Engineer: The target is mitochondrial succinate dehydrogenase subunit 5 from rice (Oryza sativa subsp. japonica).

Target sequence: SSNEKHLPAISDPEVESAFKDLMAASWTGLPDSLVIEAKKAASKATDDKAGKEALLNVFRAAEACEEFGGVLVTLRMALDDLCGITGENVGPLPGYIEDAVKSAYKRYMKYLESFGPEENYLRKKVENELGTKMIHLKMRCSGVGSEWGKITLIGTSGISGSYVELRA

Starting nanobody, numbered sequentially along its chain: EVQLVESGGGLVQPGRSLTLSCAASGFDIALFENGWYRQAPGKQRELVAAIDAIIIDYADSVKGRFTISRDNAKNSIYLQMNSLRPEDTALYYCAADGANLGDLDYWGQGTQVTVSS

In silico complex, binder last:
Amino acid sequence: SSNEKHLPAISDPEVESAFKDLMAASWTGLPDSLVIEAKKAASKATDDKAGKEALLNVFRAAEACEEFGGVLVTLRMALDDLCGITGENVGPLPGYIEDAVKSAYKRYMKYLESFGPEENYLRKKVENELGTKMIHLKMRCSGVGSEWGKITLIGTSGISGSYVELRA
Amino acid sequence: EVQLVESGGGLVQPGRSLTLSCAASGFDIALFENGWYRQAPGKQRELVAAIDAIIIDYADSVKGRFTISRDNAKNSIYLQMNSLRPEDTALYYCAADGANLGDLDYWGQGTQVTVSS
Repeated sequence: SSNEKHLPAISDPEVESAFKDLMAASWTGLPDSLVIEAKKAASKATDDKAGKEALLNVFRAAEACEEFGGVLVTLRMALDDLCGITGENVGPLPGYIEDAVKSAYKRYMKYLESFGPEENYLRKKVENELGTKMIHLKMRCSGVGSEWGKITLIGTSGISGSYVELRA
Repeated sequence: EVQLVESGGGLVQPGRSLTLSCAASGFDIALFENGWYRQAPGKQRELVAAIDAIIIDYADSVKGRFTISRDNAKNSIYLQMNSLRPEDTALYYCAADGANLGDLDYWGQGTQVTVSS
């Protein structure tokens, strides 16, 4: 994390350690040891009430991003399947998939907007954790974020080499 | 076909508990915000509780008494209703995120909860 992000002041060493470990981790798959550490620090009897609140905020964000990031990946994989073996298929999204993509984008934007001025460090961490997954989803469709637009499958054939080489 | 089927409603005395269940088919509940809504006679449908990956939210009138949960593996959503009151009497609907988008409207048929002596 960046020192320029106005991180909360935390005085209890165990709370601070858990906070820093959470901020440094990838939230794609929270290790069990990190979750245990965070829960232990969050339940500790301590005079550092503001520090515990900061820890709880980061921990909630980590859990939310782990699950929601999974939703974004699941949707991207469903769209990949619809694109066909070589990425050749284009057109309307079937069934509930269009609705799920609209919902995911709306929830992503709403979540980012929920962070207040003193939470910029957390909003930036969330953007780092979810942003690439949202971009990968949006690269399979057109019209994501359009108020009146239909979301349609645009395929993956001919996508640039730098994008296609992603660990998908 | 997207389908939501509620169960668990019934007649109960005030102060008792009831668990509502909602089985979803044709879609993965994890992809949407899910919720329970209720409609009492002569009243508008209102949110009771909502759940997704990011948030859990409750109406003020049920906070501390009701608990929403979901089991993604069973594709099911639950509402644990404790300390029931006569004013909780309503038709309860399970819904997926579409209720908030205007062009998405995935609702069940509802299950009746009646709280009376």

Analyst: All structures and effects on binding here are computed predictions, not measurements.

Engineer: Say whether D52->E in the binder hurts or helps binding.

Analyst: It is predicted to hurt. This CDR2 residue forms a salt bridge with target R107 at either length. Nearby, however, binder A53 and I54 lose touch with target F68. The longer side chain may nudge the loop off that ring, at a cost that new contacts elsewhere don't repay.

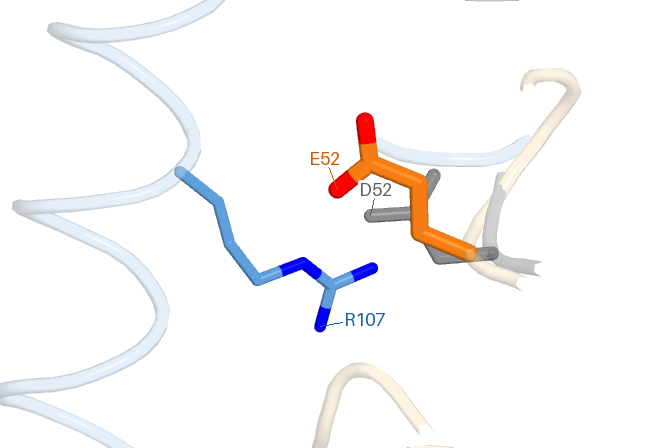
D52->E beside target R107, with the old side chain gray, the new one orange and the target blue. Each close-up shows one of several predicted models, with close polar atoms joined by dashes; a bond that most other predictions lack is treated as absent in the text.

Engineer: Would D28->T + I55->G + D105->N make the starting design better or worse at binding?

Analyst: Worse, by prediction. Binder D28 only grazes target Y96, and none of the three positions holds a steady contact before or after. Elsewhere, binder F32 leaves target Y96, and binder I54 trades target F68 for A64. The cost may be indirect, and no single substitution can be blamed.

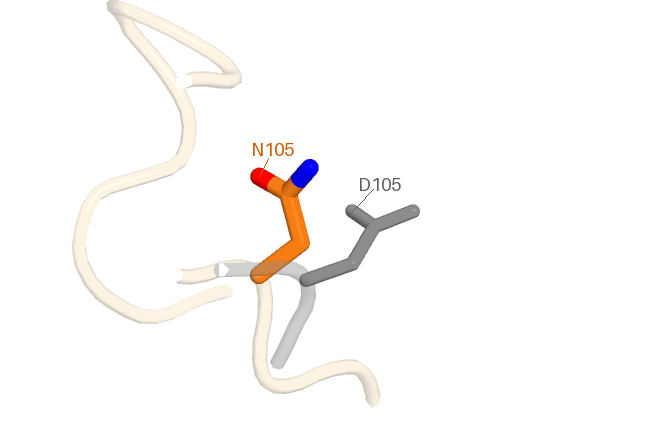
D105->N, with no target residue near enough to be drawn.

Engineer: I'm curious whether G26->M + F32->K + A53->N leaves the target bound more firmly.

Analyst: No, far less firmly in the prediction, and no reliable pose emerges. Originally, binder G26 brushes target Y96, binder F32 rests on target Y96, D99 and A100, and binder A53 meets target E67 and F68. Making two nonpolar packing residues charged or polar plausibly spoils the fit, but their effects can't be separated.

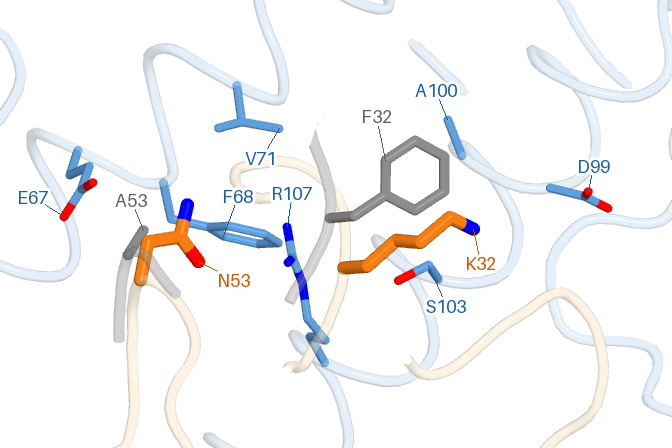
F32->K and A53->N with target E67, F68, V71, D99, A100, S103 and R107.

Engineer: Does I54->L do anything to binding at all?

Analyst: Yes, it strengthens predicted binding, and this becomes the current lead. In CDR2, isoleucine lies against target F68, R107 and Y111. Leucine keeps those and adds A64, so branching farther from the backbone seems to suit this largely hydrophobic site. Binder I55 also settles against target K110 and Y111, and binder E33 pairs with that lysine.

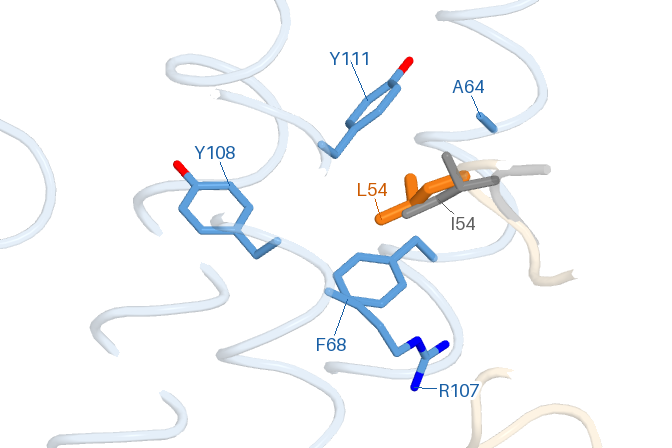
I54->L among target A64, F68, R107, Y108 and Y111.

Engineer: Does A30->D hurt or help the current lead?

Analyst: It hurts predicted binding badly. Binder A30, in CDR1, only skims target V71 and R107. With aspartate there is no trustworthy pose, so the contacts can't explain the loss. A charge may be hard to accommodate there, at least in this version of the binder.

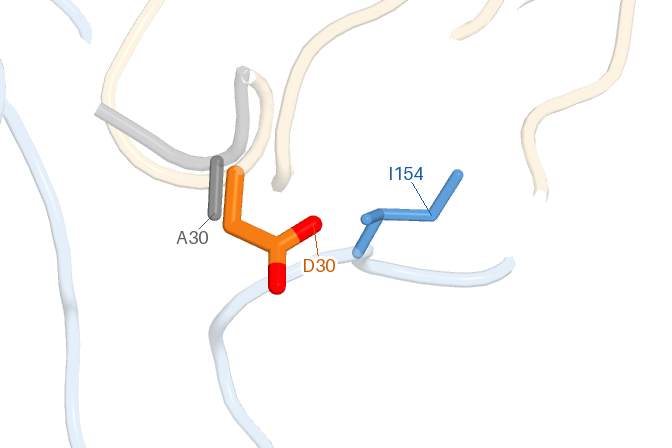
A30->D near target I154, with the old binder laid onto the new pose.

Engineer: Hypothetically, would N100->D make binding worse or better?

Analyst: Neither, as modelled, so the current lead stays. In CDR3, asparagine hardly reaches target K106, whereas aspartate forms a salt bridge with it and a backbone hydrogen bond to target K102. But the pose shifts, and binder F27 and L31 lose target Y96 and L75, respectively. The gains and losses may cancel.

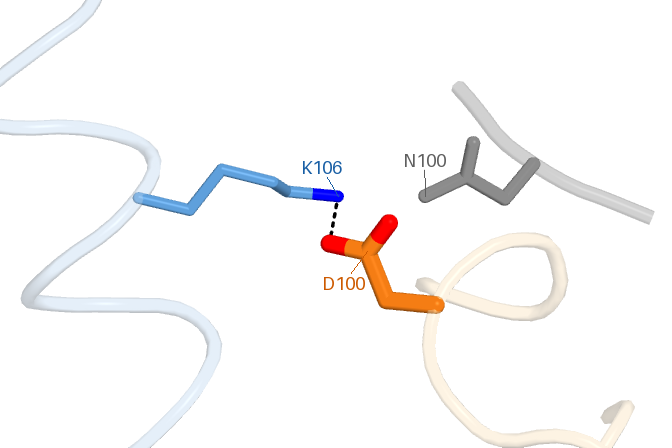
N100->D beside target K106, with the old binder overlaid on the new pose.

Engineer: Does L54->F hold the target more firmly than the current lead does?

Analyst: Yes, more firmly by prediction, and it is carried forward. Phenylalanine keeps leucine's contacts with target A64, F68, R107 and Y111 and also reaches L130. The larger ring probably fills this pocket between helices better. The gain comes even though the pose moves and binder E33 and I55 give up their recently gained contacts.

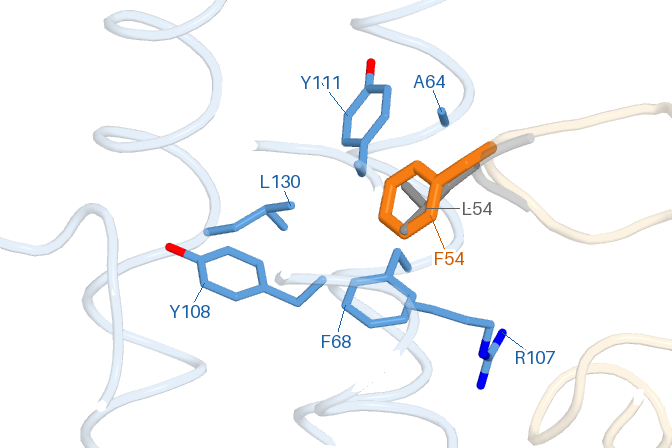
L54->F among target A64, F68, R107, Y108, Y111 and L130.

Engineer: Does A30->D + L31->F + N100->D change binding at all?

Analyst: Not really, it is predicted to be neutral and isn't kept. Binder F31 retains leucine's packing against target L75, Y96 and A100 and adds T74. Binder D30 now leans on target V71, binder D100 has no steady partner, and binder D52 loses its salt bridge to target R107. So aspartate at 30 can be tolerated, depending on its surroundings.

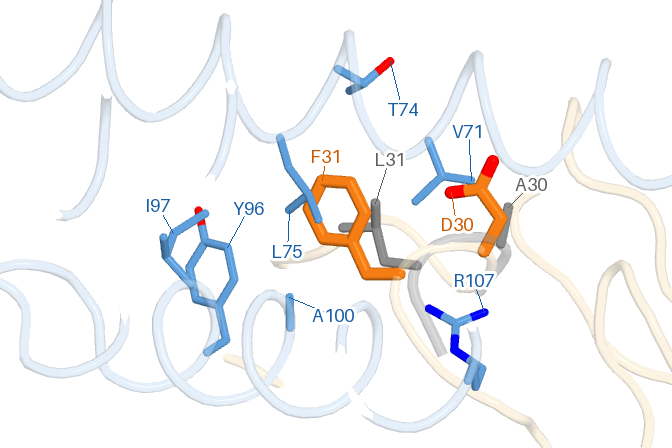
L31->F and A30->D with target V71, T74, L75, Y96, I97, A100 and R107.

Engineer: Say whether D105->R helps or hurts.

Analyst: Neither, in the prediction, and the current lead stands. Binder D105, in CDR3, sits near the like charge of target D99, and arginine turns that into a salt bridge. It looks favorable, but ion pairs often yield little when water competes for them. Binder F32 also slips off target Y96.

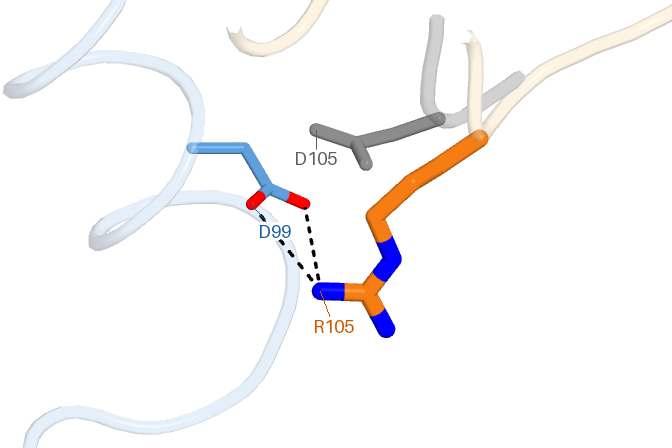
D105->R beside target D99, with the old binder superimposed on the new pose.

Engineer: Would D97->P make this a worse binder or a better one?

Analyst: Neither better nor worse, as computed, so it is set aside. Proline removes this CDR3 residue's hydrogen bond to target S103, and binder V2 and F27 leave target Y96. Meanwhile binder N100 and L101 reach target K106 and K102, respectively, which may compensate.

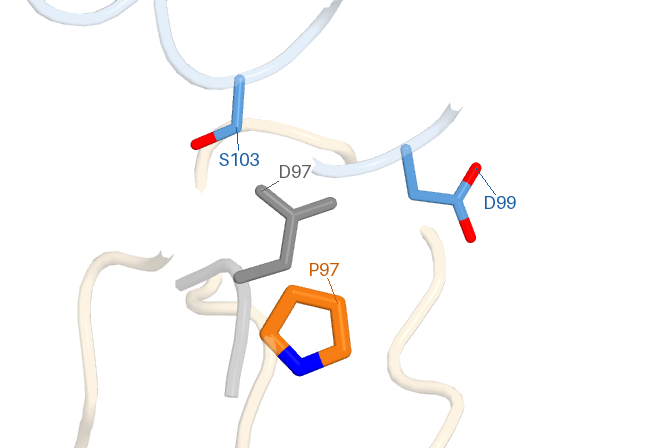
D97->P with target D99 and S103.

Engineer: I'm curious whether A53->H + D97->Q + A99->D gives a firmer hold than the current lead.

Analyst: No, the predicted hold is far weaker. Binder H53 adds a hydrogen bond to alanine's partner, target E67, and reaches target F68 and V71. Binder position 99, previously free, gains a salt bridge to target K106. Against that, binder Q97 loses the hydrogen bond to target S103, binder D52 its bridge to target R107, and binder V2 and Y106 their packing on target Y96. The new contacts may come at the expense of better ones.

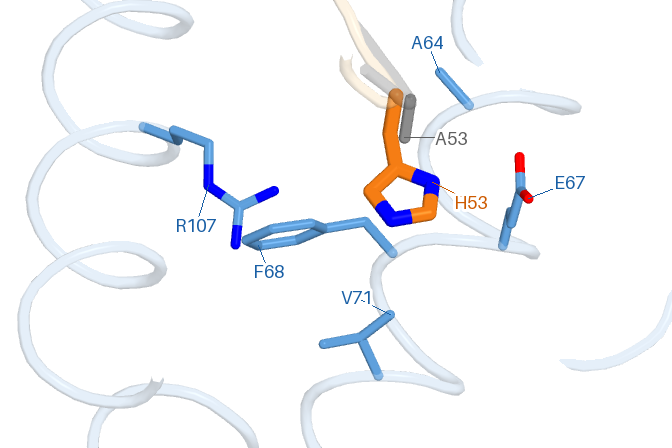
A53->H with target A64, E67, F68, V71 and R107.

Engineer: Does A30->D + L104->E + D105->N do anything to binding?

Analyst: Yes, it greatly weakens predicted binding. Beforehand, binder A30 touches the target only lightly, L104 has no stable contact, and D105 lies near target D99. Afterward the pose is too uncertain to read. A30->D is a suspect, given its earlier result alone, but this step doesn't isolate it.

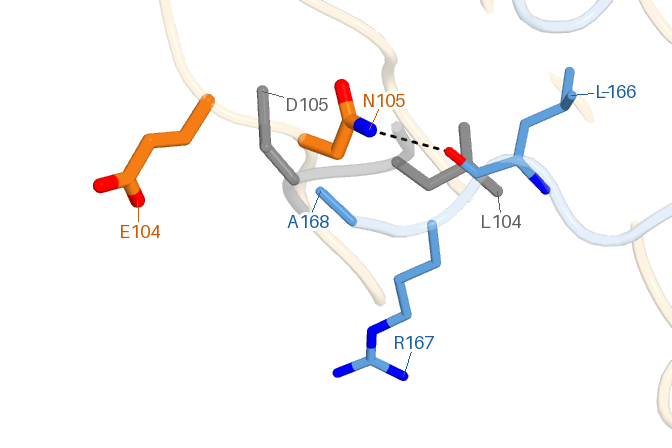
D105->N and L104->E with target L166, R167 and A168, the old binder laid onto the new pose.

Engineer: Does F54->I + D103->Y + Y106->R hurt or help?

Analyst: It is expected to hurt. Binder I54 falls short of target L130, and binder R106 loses the tyrosine's packing on target Y96 and D99, along with its hydrogen bond. In a shifted pose, binder position 103 goes from grazing target K106 to contacting G95, Y96 and D99. That apparently can't replace two well-placed aromatic rings.

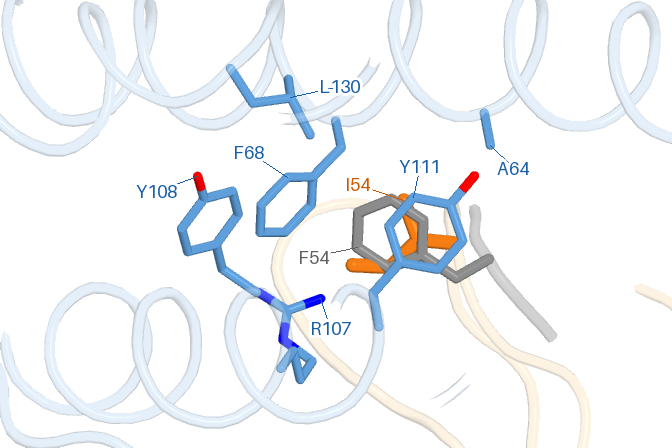
F54->I among target A64, F68, R107, Y108, Y111 and L130.

Engineer: Hypothetically, would A53->S be better or worse for binding?

Analyst: Neither, by prediction, and alanine stays. Serine keeps the packing against target E67, adds a hydrogen bond to it and touches target F68, while binder F32 loses target Y96. A small polar group seems to fit, though its hydrogen bond may only repay the cost of shedding water.

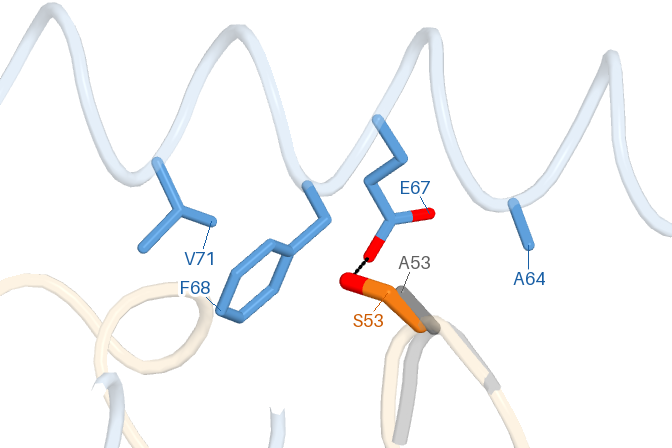
A53->S with target A64, E67, F68 and V71.

Engineer: Is the target bound more firmly with A99->W?

Analyst: No, about as firmly in the model, so the current lead is unchanged. Alanine has no lasting contact, while tryptophan reaches target K110 and S162. The binder's CDR2 also picks up target S162, L166 and A168, near the chain's end. The contacts don't explain why this extra surface brings no gain.

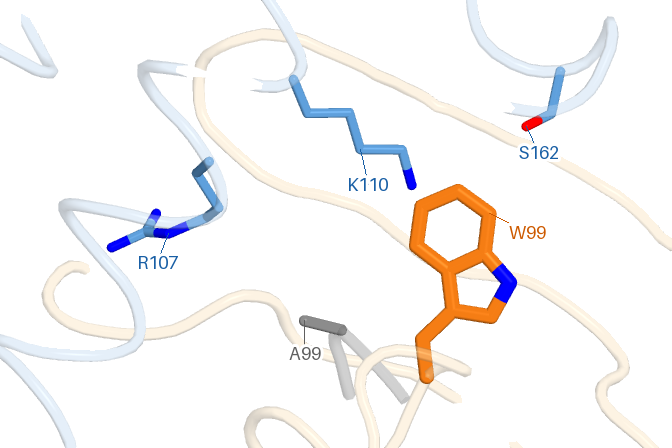
A99->W with target R107, K110 and S162.

Engineer: Does L31->F + E33->R + A99->G have any effect on binding?

Analyst: Yes, it strengthens predicted binding, and all three enter the current lead. Binder F31 keeps leucine's contacts and adds target V71 and T74. Binder R33 lies against target R107, which glutamate only brushed, though it nears the like charge of target K110. Binder G99 makes just glancing contacts. As the pose shifts, binder I55 and D57 engage target K110, while binder D52 loses its salt bridge. The credit belongs to the set, especially as L31->F also appears in a neutral combination.

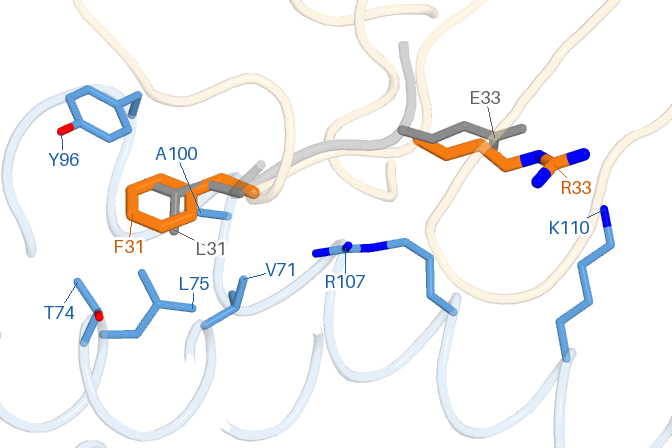
L31->F and E33->R with target V71, T74, L75, Y96, A100, R107 and K110.

Engineer: Say whether F54->L hurts or helps in this setting.

Analyst: It hurts slightly in the prediction, so phenylalanine stays. Leucine holds target A64, F68, R107 and Y111 but loses L130, consistent with the earlier comparison of these two residues. New contacts, including a salt bridge from binder D103 to target K102, may soften the loss.

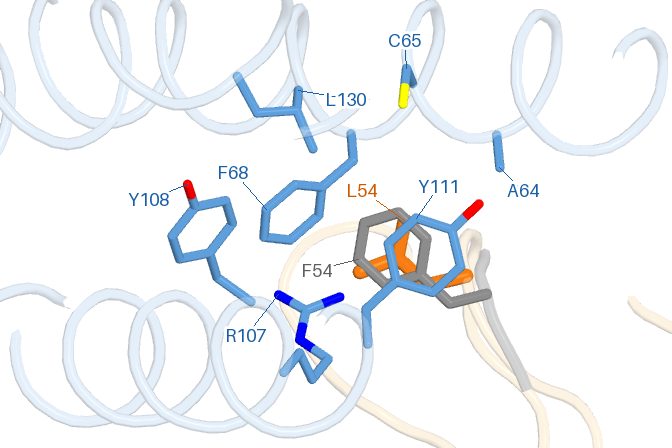
F54->L among target A64, C65, F68, R107, Y108, Y111 and L130.

Engineer: Which design comes out best overall?

Analyst: The one carrying L31->F + E33->R + I54->F + A99->G. It is predicted to bind far better than the start, with a confidently modelled interface.

Its sequence: EVQLVESGGGLVQPGRSLTLSCAASGFDIAFFRNGWYRQAPGKQRELVAAIDAFIIDYADSVKGRFTISRDNAKNSIYLQMNSLRPEDTALYYCAADGGNLGDLDYWGQGTQVTVSS

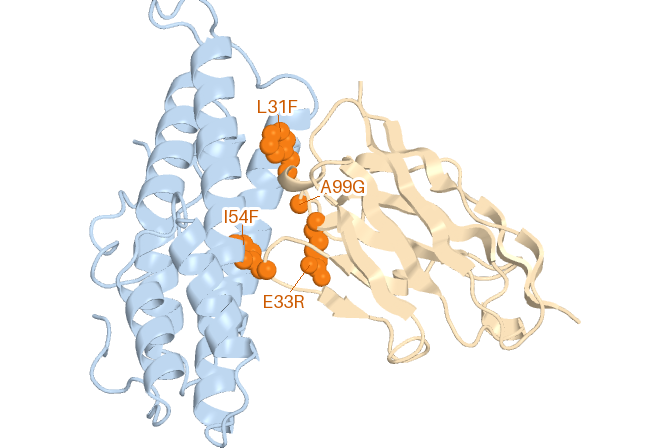
The whole final complex, with the target pale blue, the binder pale orange and the side chains that differ from the start as orange spheres.

Engineer: What does this target want from a binder?

Analyst: The predictions favor aromatic packing on two patches of its helices. The clearest case is binder position 54, in the pocket of target A64, F68, R107, Y111 and L130, where phenylalanine beats leucine and leucine beats isoleucine. The other patch, spanning target V71, T74, L75, Y96, D99 and A100, takes binder F27, F31, F32 and Y106, although F31 shows a benefit only together with R33 and G99.

Around these, the best design pairs binder R70 with target E67, binder D57 with target K110, and binder D97 with target K106. Alanine or serine suits binder position 53, and aspartate is favored over glutamate at 52.

The predictions argue against combinations that replace binder F32 or Y106 with charged residues or put larger polar side chains at 53, and aspartate at 30 is risky. An added salt bridge or hydrogen bond at the edge brings no predicted gain by itself, so judge each by what happens to the packing around it.